# Mutating a nanobody against a HicA family toxin

The target is an addiction module toxin of the HicA family from a Dehalococcoidia bacterium.

Target sequence: MGQRLPRVSWRECNKVLKRDGWYEVRQSGDHHHYAHPSKLGLVTIPEQVTLAMPLLKSVLKQAAISNEQFIKLLKGRD

Starting nanobody, numbered sequentially: QVQLVESGGGLVQAGDSLRLSCAASGRTDDIIYVAWFRQAPGKEREFVAAIIWSVGGPYYADSVRGRFTISKDNAKNTVNLRMNSLKSEDTAIYYCAALVNPYGPNYLSPSNYDYWGQGTQVTVSS

Here is the predicted structure of the unmutated complex.
């Protein structure tokens, strides 16, 4: 079986994005928007206690983060 | 409300360099991206280069990579486009644009940019 994404909160997803070099450039209501100095586009996550799996997969695709990278960044030493 | 004013266009010969400037005023803290687009006669506006207003991180269209440099002067709230090794294909009206709406899906698309300058003509002769 391949790498499985764990269930994560928006705060955990935010931590992963920041560890990958994304940083928040704007908040619109409960939506947080991120830019990256070397990756194209914006990534947006809503303030959900647990992100739905299709949403998390979409966020990772937009951020160009593999499932393996996501799991490593989630488990990183901070 | 953001206002953008381009300057620096002109007539040059192929191989020459030119520097465009885009002065931003108004609610400049709302800006996420500033980009240069260009429009040749009879064509749609096309993306040239963009920079993240707060931190930098330049992005370039393939046709200009290595020849053009986008940068920001924080003290003057000005975004510059230095264009080296100009070609006749670079002839166009160059527009500065600001993206302030975070829900735009693609910073490469002119339709996602909220504020536009009036444009400055660049003409490259052989």

All structures and binding outcomes described here were computed by a predictive model, not measured.

Variant 1. L108P produced tighter predicted binding than the starting design. Leu108, in the binder's CDR3, had made no lasting contact, whereas proline rested against target Leu40. This added nonpolar contact, perhaps with a stiffer loop, may explain the gain. The variant became the running best.

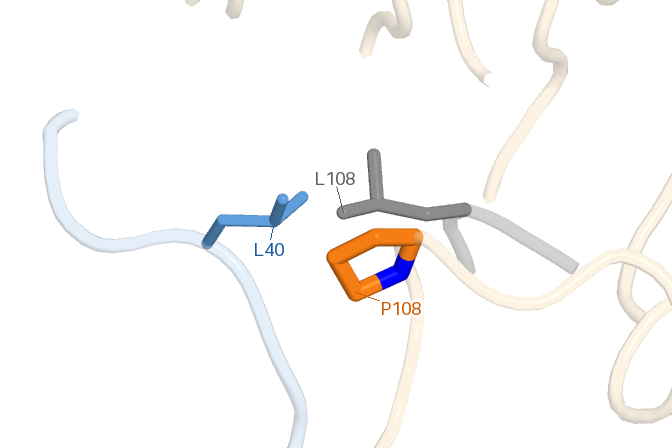
L108P beside target Leu40, with the old side chain in gray, the new one in orange and target residues in blue. Here and below, any dashes link polar atoms that lie close in one sampled model; a bond that most other predictions lack is treated as absent in the text.

Variant 2. Per the model, P105G with Y107M probably boosted affinity. Met107 kept the tyrosine's packing on target Leu40, Gly41 and Leu42 but lost its hydrogen bond to the Leu42 backbone. Position 105 made no steady contact before or after. Elsewhere, binder Phe47 reached Leu40, Tyr59 gained packing on Pro37, and Val55 exchanged packing on target Tyr23 for a backbone hydrogen bond. Neither mutation could be credited separately, and both were kept.

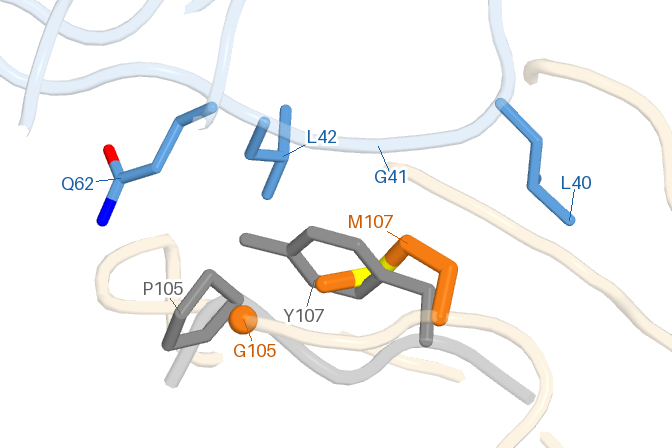
Y107M and P105G near target Leu40, Gly41, Leu42 and Gln62.

Variant 3. With I32E, A50E, P102L and Y103K, binding was expected to fall far below the running best. The model could not place this binder reliably. Ile32 had lain against target Arg26 and Leu42, Ala50 near Leu40, Pro102 against His33, and Tyr103 across Ser28, His31, His33 and Thr44. Three new charges at packing positions may have been costly to bury.

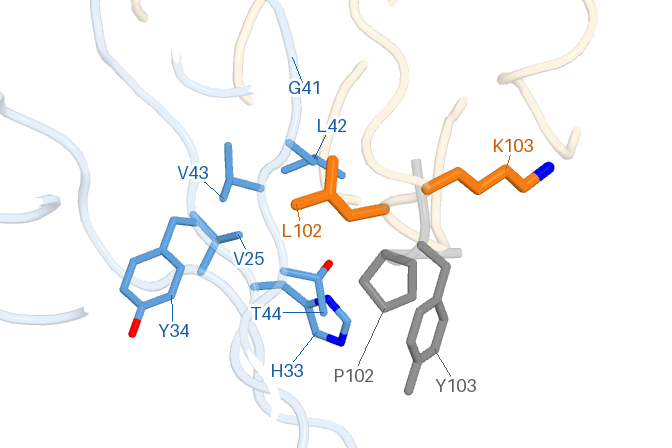
P102L and Y103K laid onto the earlier pose, near target His33, Leu42 and Thr44.

Variant 4. Once the binder acquired I52W, the modelled complex was much less stable, with no dependable arrangement. Ile52, in CDR2, had only grazed target Tyr23, Ala35 and His36. The larger indole ring may not have been accommodated with the surrounding loops as they stood.

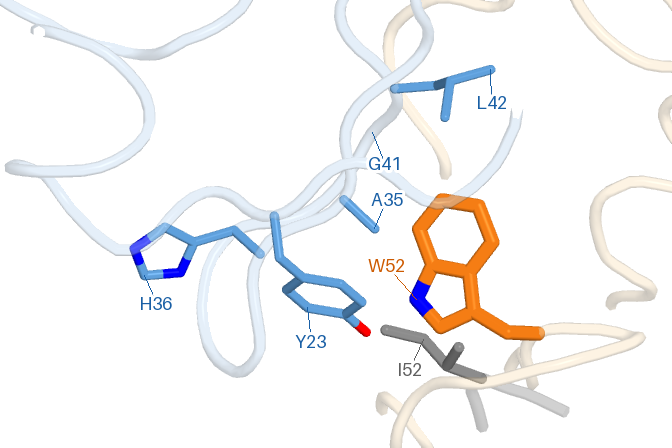
I52W near target Tyr23, Ala35 and His36.

Variant 5. The binder bearing I52W and Y103W was predicted to engage the target far less tightly than the running best. Again its position was uncertain. Enlarging the ring that lay across target Ser28, His31, His33 and Thr44 did not rescue Trp52.

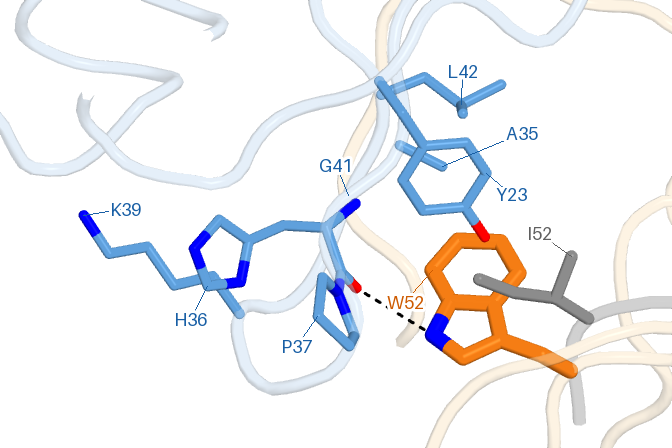
I52W near target Tyr23, Ala35, His36 and Pro37.

Variant 6. According to the structural model, Y103W alone left binding essentially unaffected. Tryptophan covered the same target residues as tyrosine: Ser28, His31, His33 and Thr44. Either flat ring apparently suited this histidine-rich strand surface, pointing to Trp52 as the difficulty in variant 5. Variant 2 remained the running best.

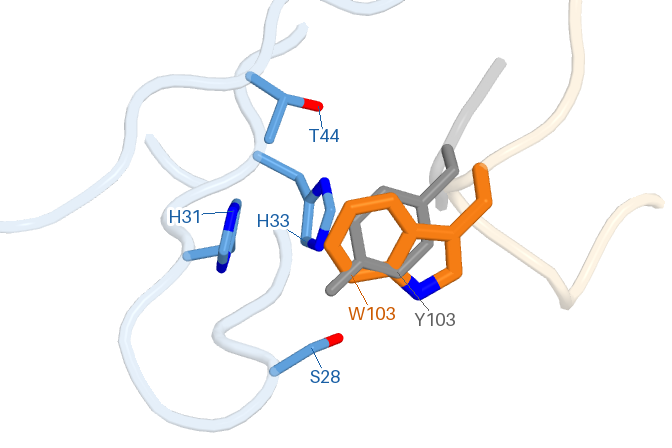
Y103W against target Ser28, His31, His33 and Thr44.

Variant 7. What I32Y, Y33E and Y59S produced was much weaker predicted binding, without a credible docking position. Besides altering Ile32 beside target Arg26 and Leu42, they removed two well-connected rings. Binder Tyr33 had covered Leu40 through Leu42 and hydrogen-bonded to the Gly41 backbone, while Tyr59 had covered Pro37 through Leu40 and bonded to the His36 backbone. Smaller polar residues probably could not replace that grip on the target loop.

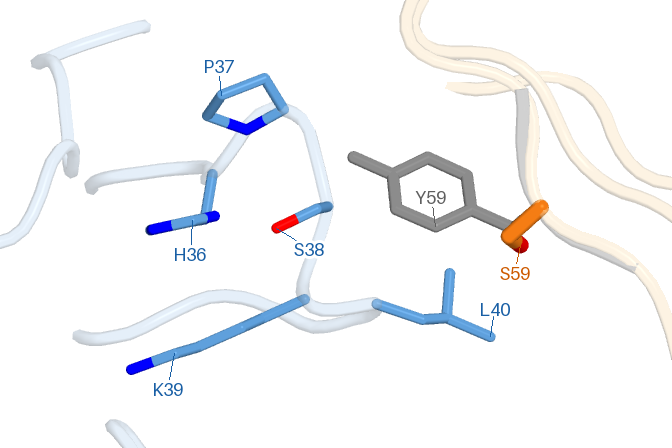
Y59S laid onto the earlier pose, beside target His36 through Leu40.

Variant 8. Per the model, D29A, Y33F, G57A and P102Y together probably lowered affinity sharply, leaving the interface undefined. Binder Asp29 and Gly57 had merely brushed target Arg26 and Pro37, respectively. Phe33 lacked the hydroxyl for bonding to Gly41, and Tyr102 put a bulky ring where proline had met His33. Either could have mattered, but neither was isolated.

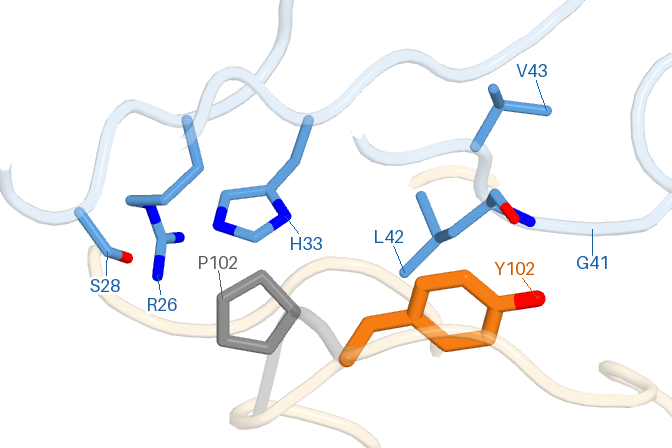
P102Y laid onto the earlier pose, near target Arg26, Ser28 and His33.

Variant 9. With D30K, G57D and P102L, binding was expected to drop steeply relative to the running best. No trustworthy complex emerged. Asp30 had made a backbone hydrogen bond with target Arg26, and lysine there might repel the arginine. The other mutations put a charge near target Pro37 and again removed the proline against His33.

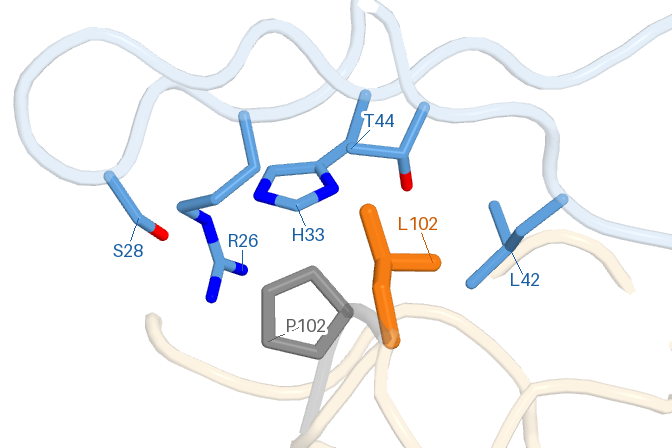
P102L laid onto the earlier pose, near target Arg26, Ser28 and His33.

Variant 10. With Y103L and G105W in the binder, the computed complex was less stable. Trp105 reached target Gly41, Leu42, Val43 and Gln62, but Leu103 kept none of the tyrosine's contacts. Binder Tyr33 and Tyr59 lost packing on Gly41 and Pro37, respectively, and Val55 reverted from hydrogen bonding to packing on Tyr23. The new tryptophan contacts apparently did not repay these losses.

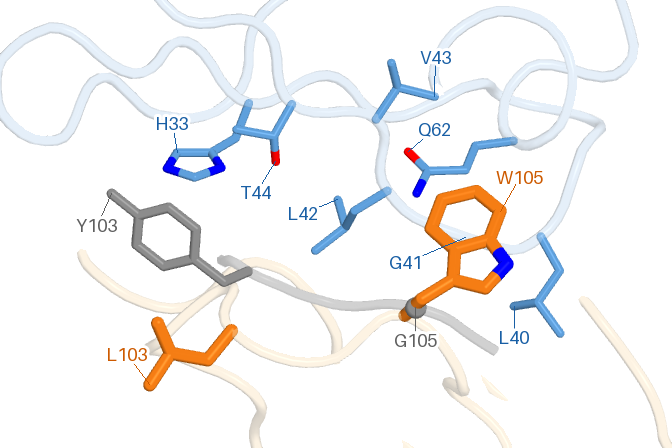
G105W and Y103L near target His33, Gly41 through Thr44, and Gln62.

Variant 11. The binder bearing M107Y and P108K engaged the target far less tightly in the prediction. Both new residues touched target Leu40, but position 107 lost Gly41 and Leu42. Binder Phe47 and Tyr33 left Leu40, and Tyr33 also stopped packing on Gly41, although Ile32 gained Val25 and Asn106 gained Leu40. Since Tyr107 had been tolerated earlier, Lys108 or the combination may have displaced the binder.

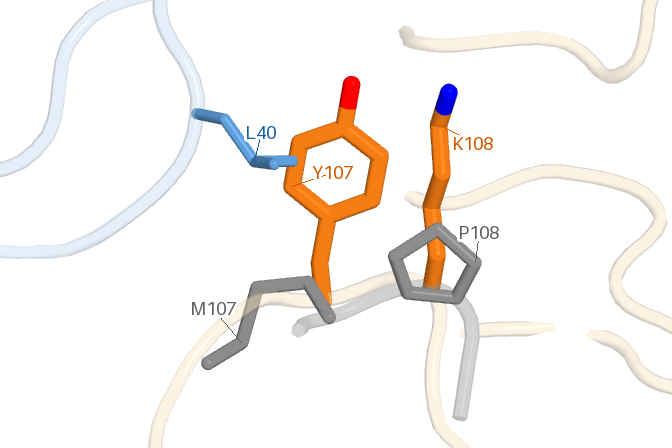
M107Y and P108K beside target Leu40, with the old binder laid onto the new pose.

Variant 12. According to the structural model, I52W, G57I and G105P together increased binding. Trp52 now lay against target Tyr23, Val25, Ala35, His36 and Pro37, a largely nonpolar patch that isoleucine had scarcely reached. Ile57 packed on Pro37, and Pro105 just brushed Gln62. Binder Ala50 gained Leu40, while Val55 lost its hydrogen bond. Given variants 4 and 5, the tryptophan seemingly needed one or both companion mutations. All three were carried forward.

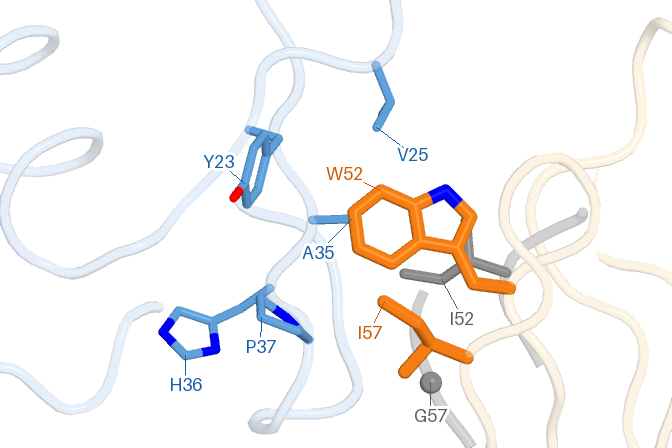
I52W and G57I against target Tyr23, Val25, Ala35, His36 and Pro37.

Variant 13. S54K with Y103W produced tighter predicted binding. In the running best, Tyr103 touched only target His31 and His33, and tryptophan recovered Ser28 and Thr44. That may explain why a previously neutral mutation now accompanied a gain. Position 54 made no persistent contact as serine or lysine, though an indirect effect remained possible. Both mutations were retained.

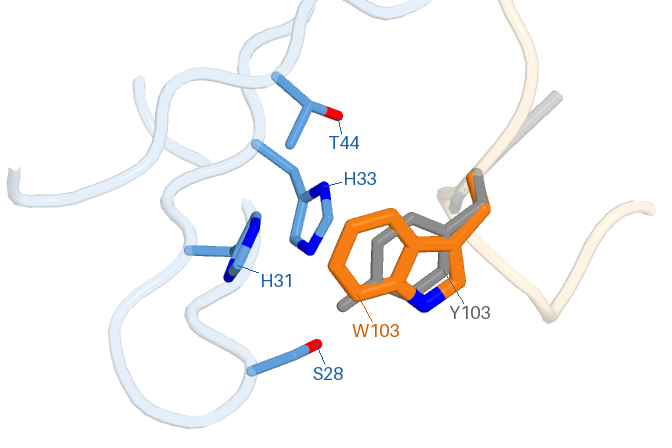
Y103W against target Ser28, His31, His33 and Thr44.

Variant 14. Per the model, V100E, P105G, M107D and S109N probably raised affinity. Gly105 traded proline's packing on target Gln62 for a hydrogen bond between its own backbone and that of Leu42, which proline, lacking an amide hydrogen, cannot donate. Glu100 preserved the backbone bond with Arg26, and its charge may have complemented the arginine. Asp107 gave up methionine's contacts with Leu40 and Gly41, and position 109 still had no steady partner. Their separate contributions were unresolved, and this became the running best.

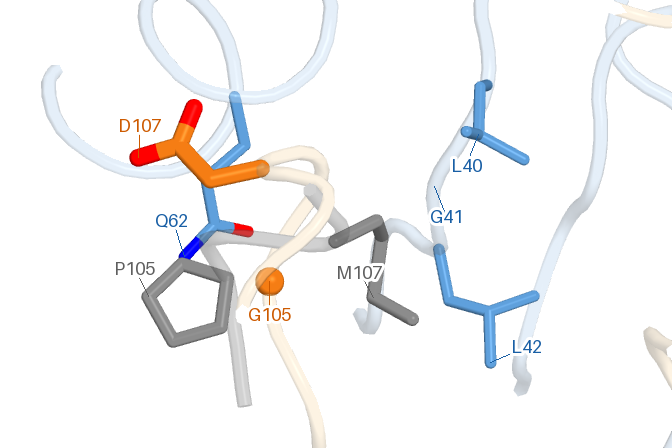
M107D and P105G near target Leu40, Gly41, Leu42 and Gln62.

Variant 15. With I31P and W103F, binding was expected to decrease greatly, and the binder's placement became unreliable. Ile31 had only skimmed target Arg26, but proline might have distorted CDR1. Phenylalanine offered Ser28, His31 and His33 a smaller ring without a polar group. Either mutation could have been responsible.

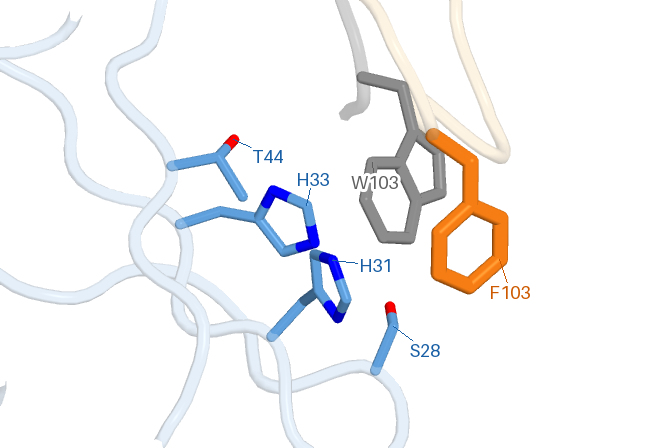
W103F near target Ser28, His31, His33 and Thr44.

Variant 16. Once the binder acquired Y59K and G105S, the predicted complex was far less stable and had no convincing geometry. Lysine replaced the ring that spanned target Pro37 through Leu40 and bonded to His36, bringing a like charge toward Lys39. Serine may also have disturbed the backbone shape that let Gly105 pair with Leu42.

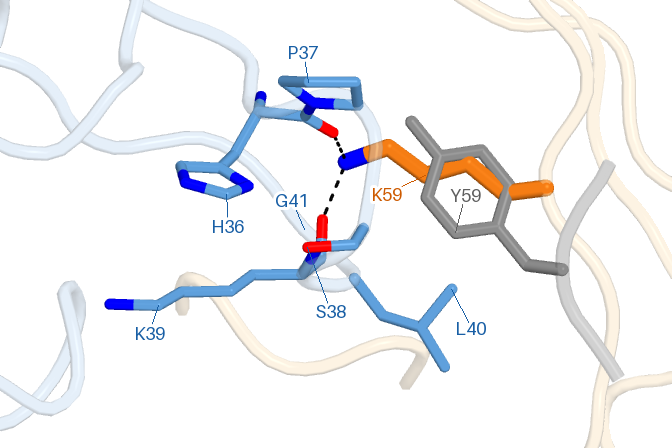
Y59K beside target His36 through Gly41.

Variant 17. The binder bearing P102A was predicted to engage the target less tightly than the running best. Alanine kept the packing on target Arg26 and His33 and even added a backbone hydrogen bond with His33. The contacts therefore did not explain the decline, which may reflect the loss of proline's rigidity in CDR3.

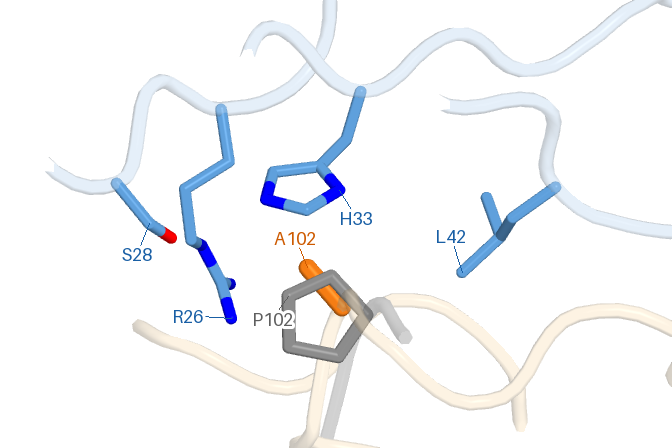
P102A near target Arg26, Ser28, His33 and Leu42.

The best design overall was variant 14, predicted with a confident interface to bind far better than the start. It carried I52W, S54K, G57I, V100E, Y103W, P105G, Y107D, L108P and S109N.

Final sequence: QVQLVESGGGLVQAGDSLRLSCAASGRTDDIIYVAWFRQAPGKEREFVAAIWWKVGIPYYADSVRGRFTISKDNAKNTVNLRMNSLKSEDTAIYYCAALENPWGGNDPNPSNYDYWGQGTQVTVSS

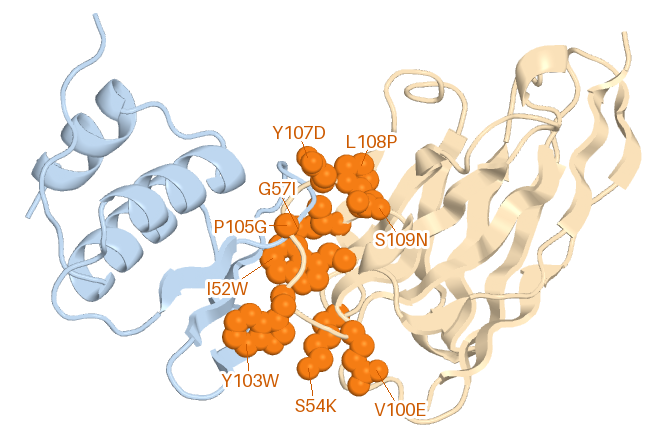
The final complex, with the target in pale blue, the binder in pale orange and side chains that differ from the start as orange spheres.

For this target, the predictions favored a binder that enclosed the loop from His36 to Leu42. Binder Tyr33 and Tyr59 supplied rings for packing and hydroxyls suited to the target backbone, Phe47 and Ala50 met Leu40, and Gly105 paired with the Leu42 backbone. Tryptophan at 52 covered the patch around Tyr23, Val25 and Pro37, but was favored only after arriving with Ile57 and Pro105.

On the target's strands, the predictions favored tryptophan or tyrosine at binder position 103 against His31 and His33, with a rigid proline at 102. Target Arg26 took packing from Ile32 and backbone hydrogen bonds at the acidic positions 30 and 100. The changes to avoid were replacing Pro102 and, on evidence from combined mutations only, removing either anchoring tyrosine, shrinking residue 103, or putting charges at packing positions such as 32 and 50.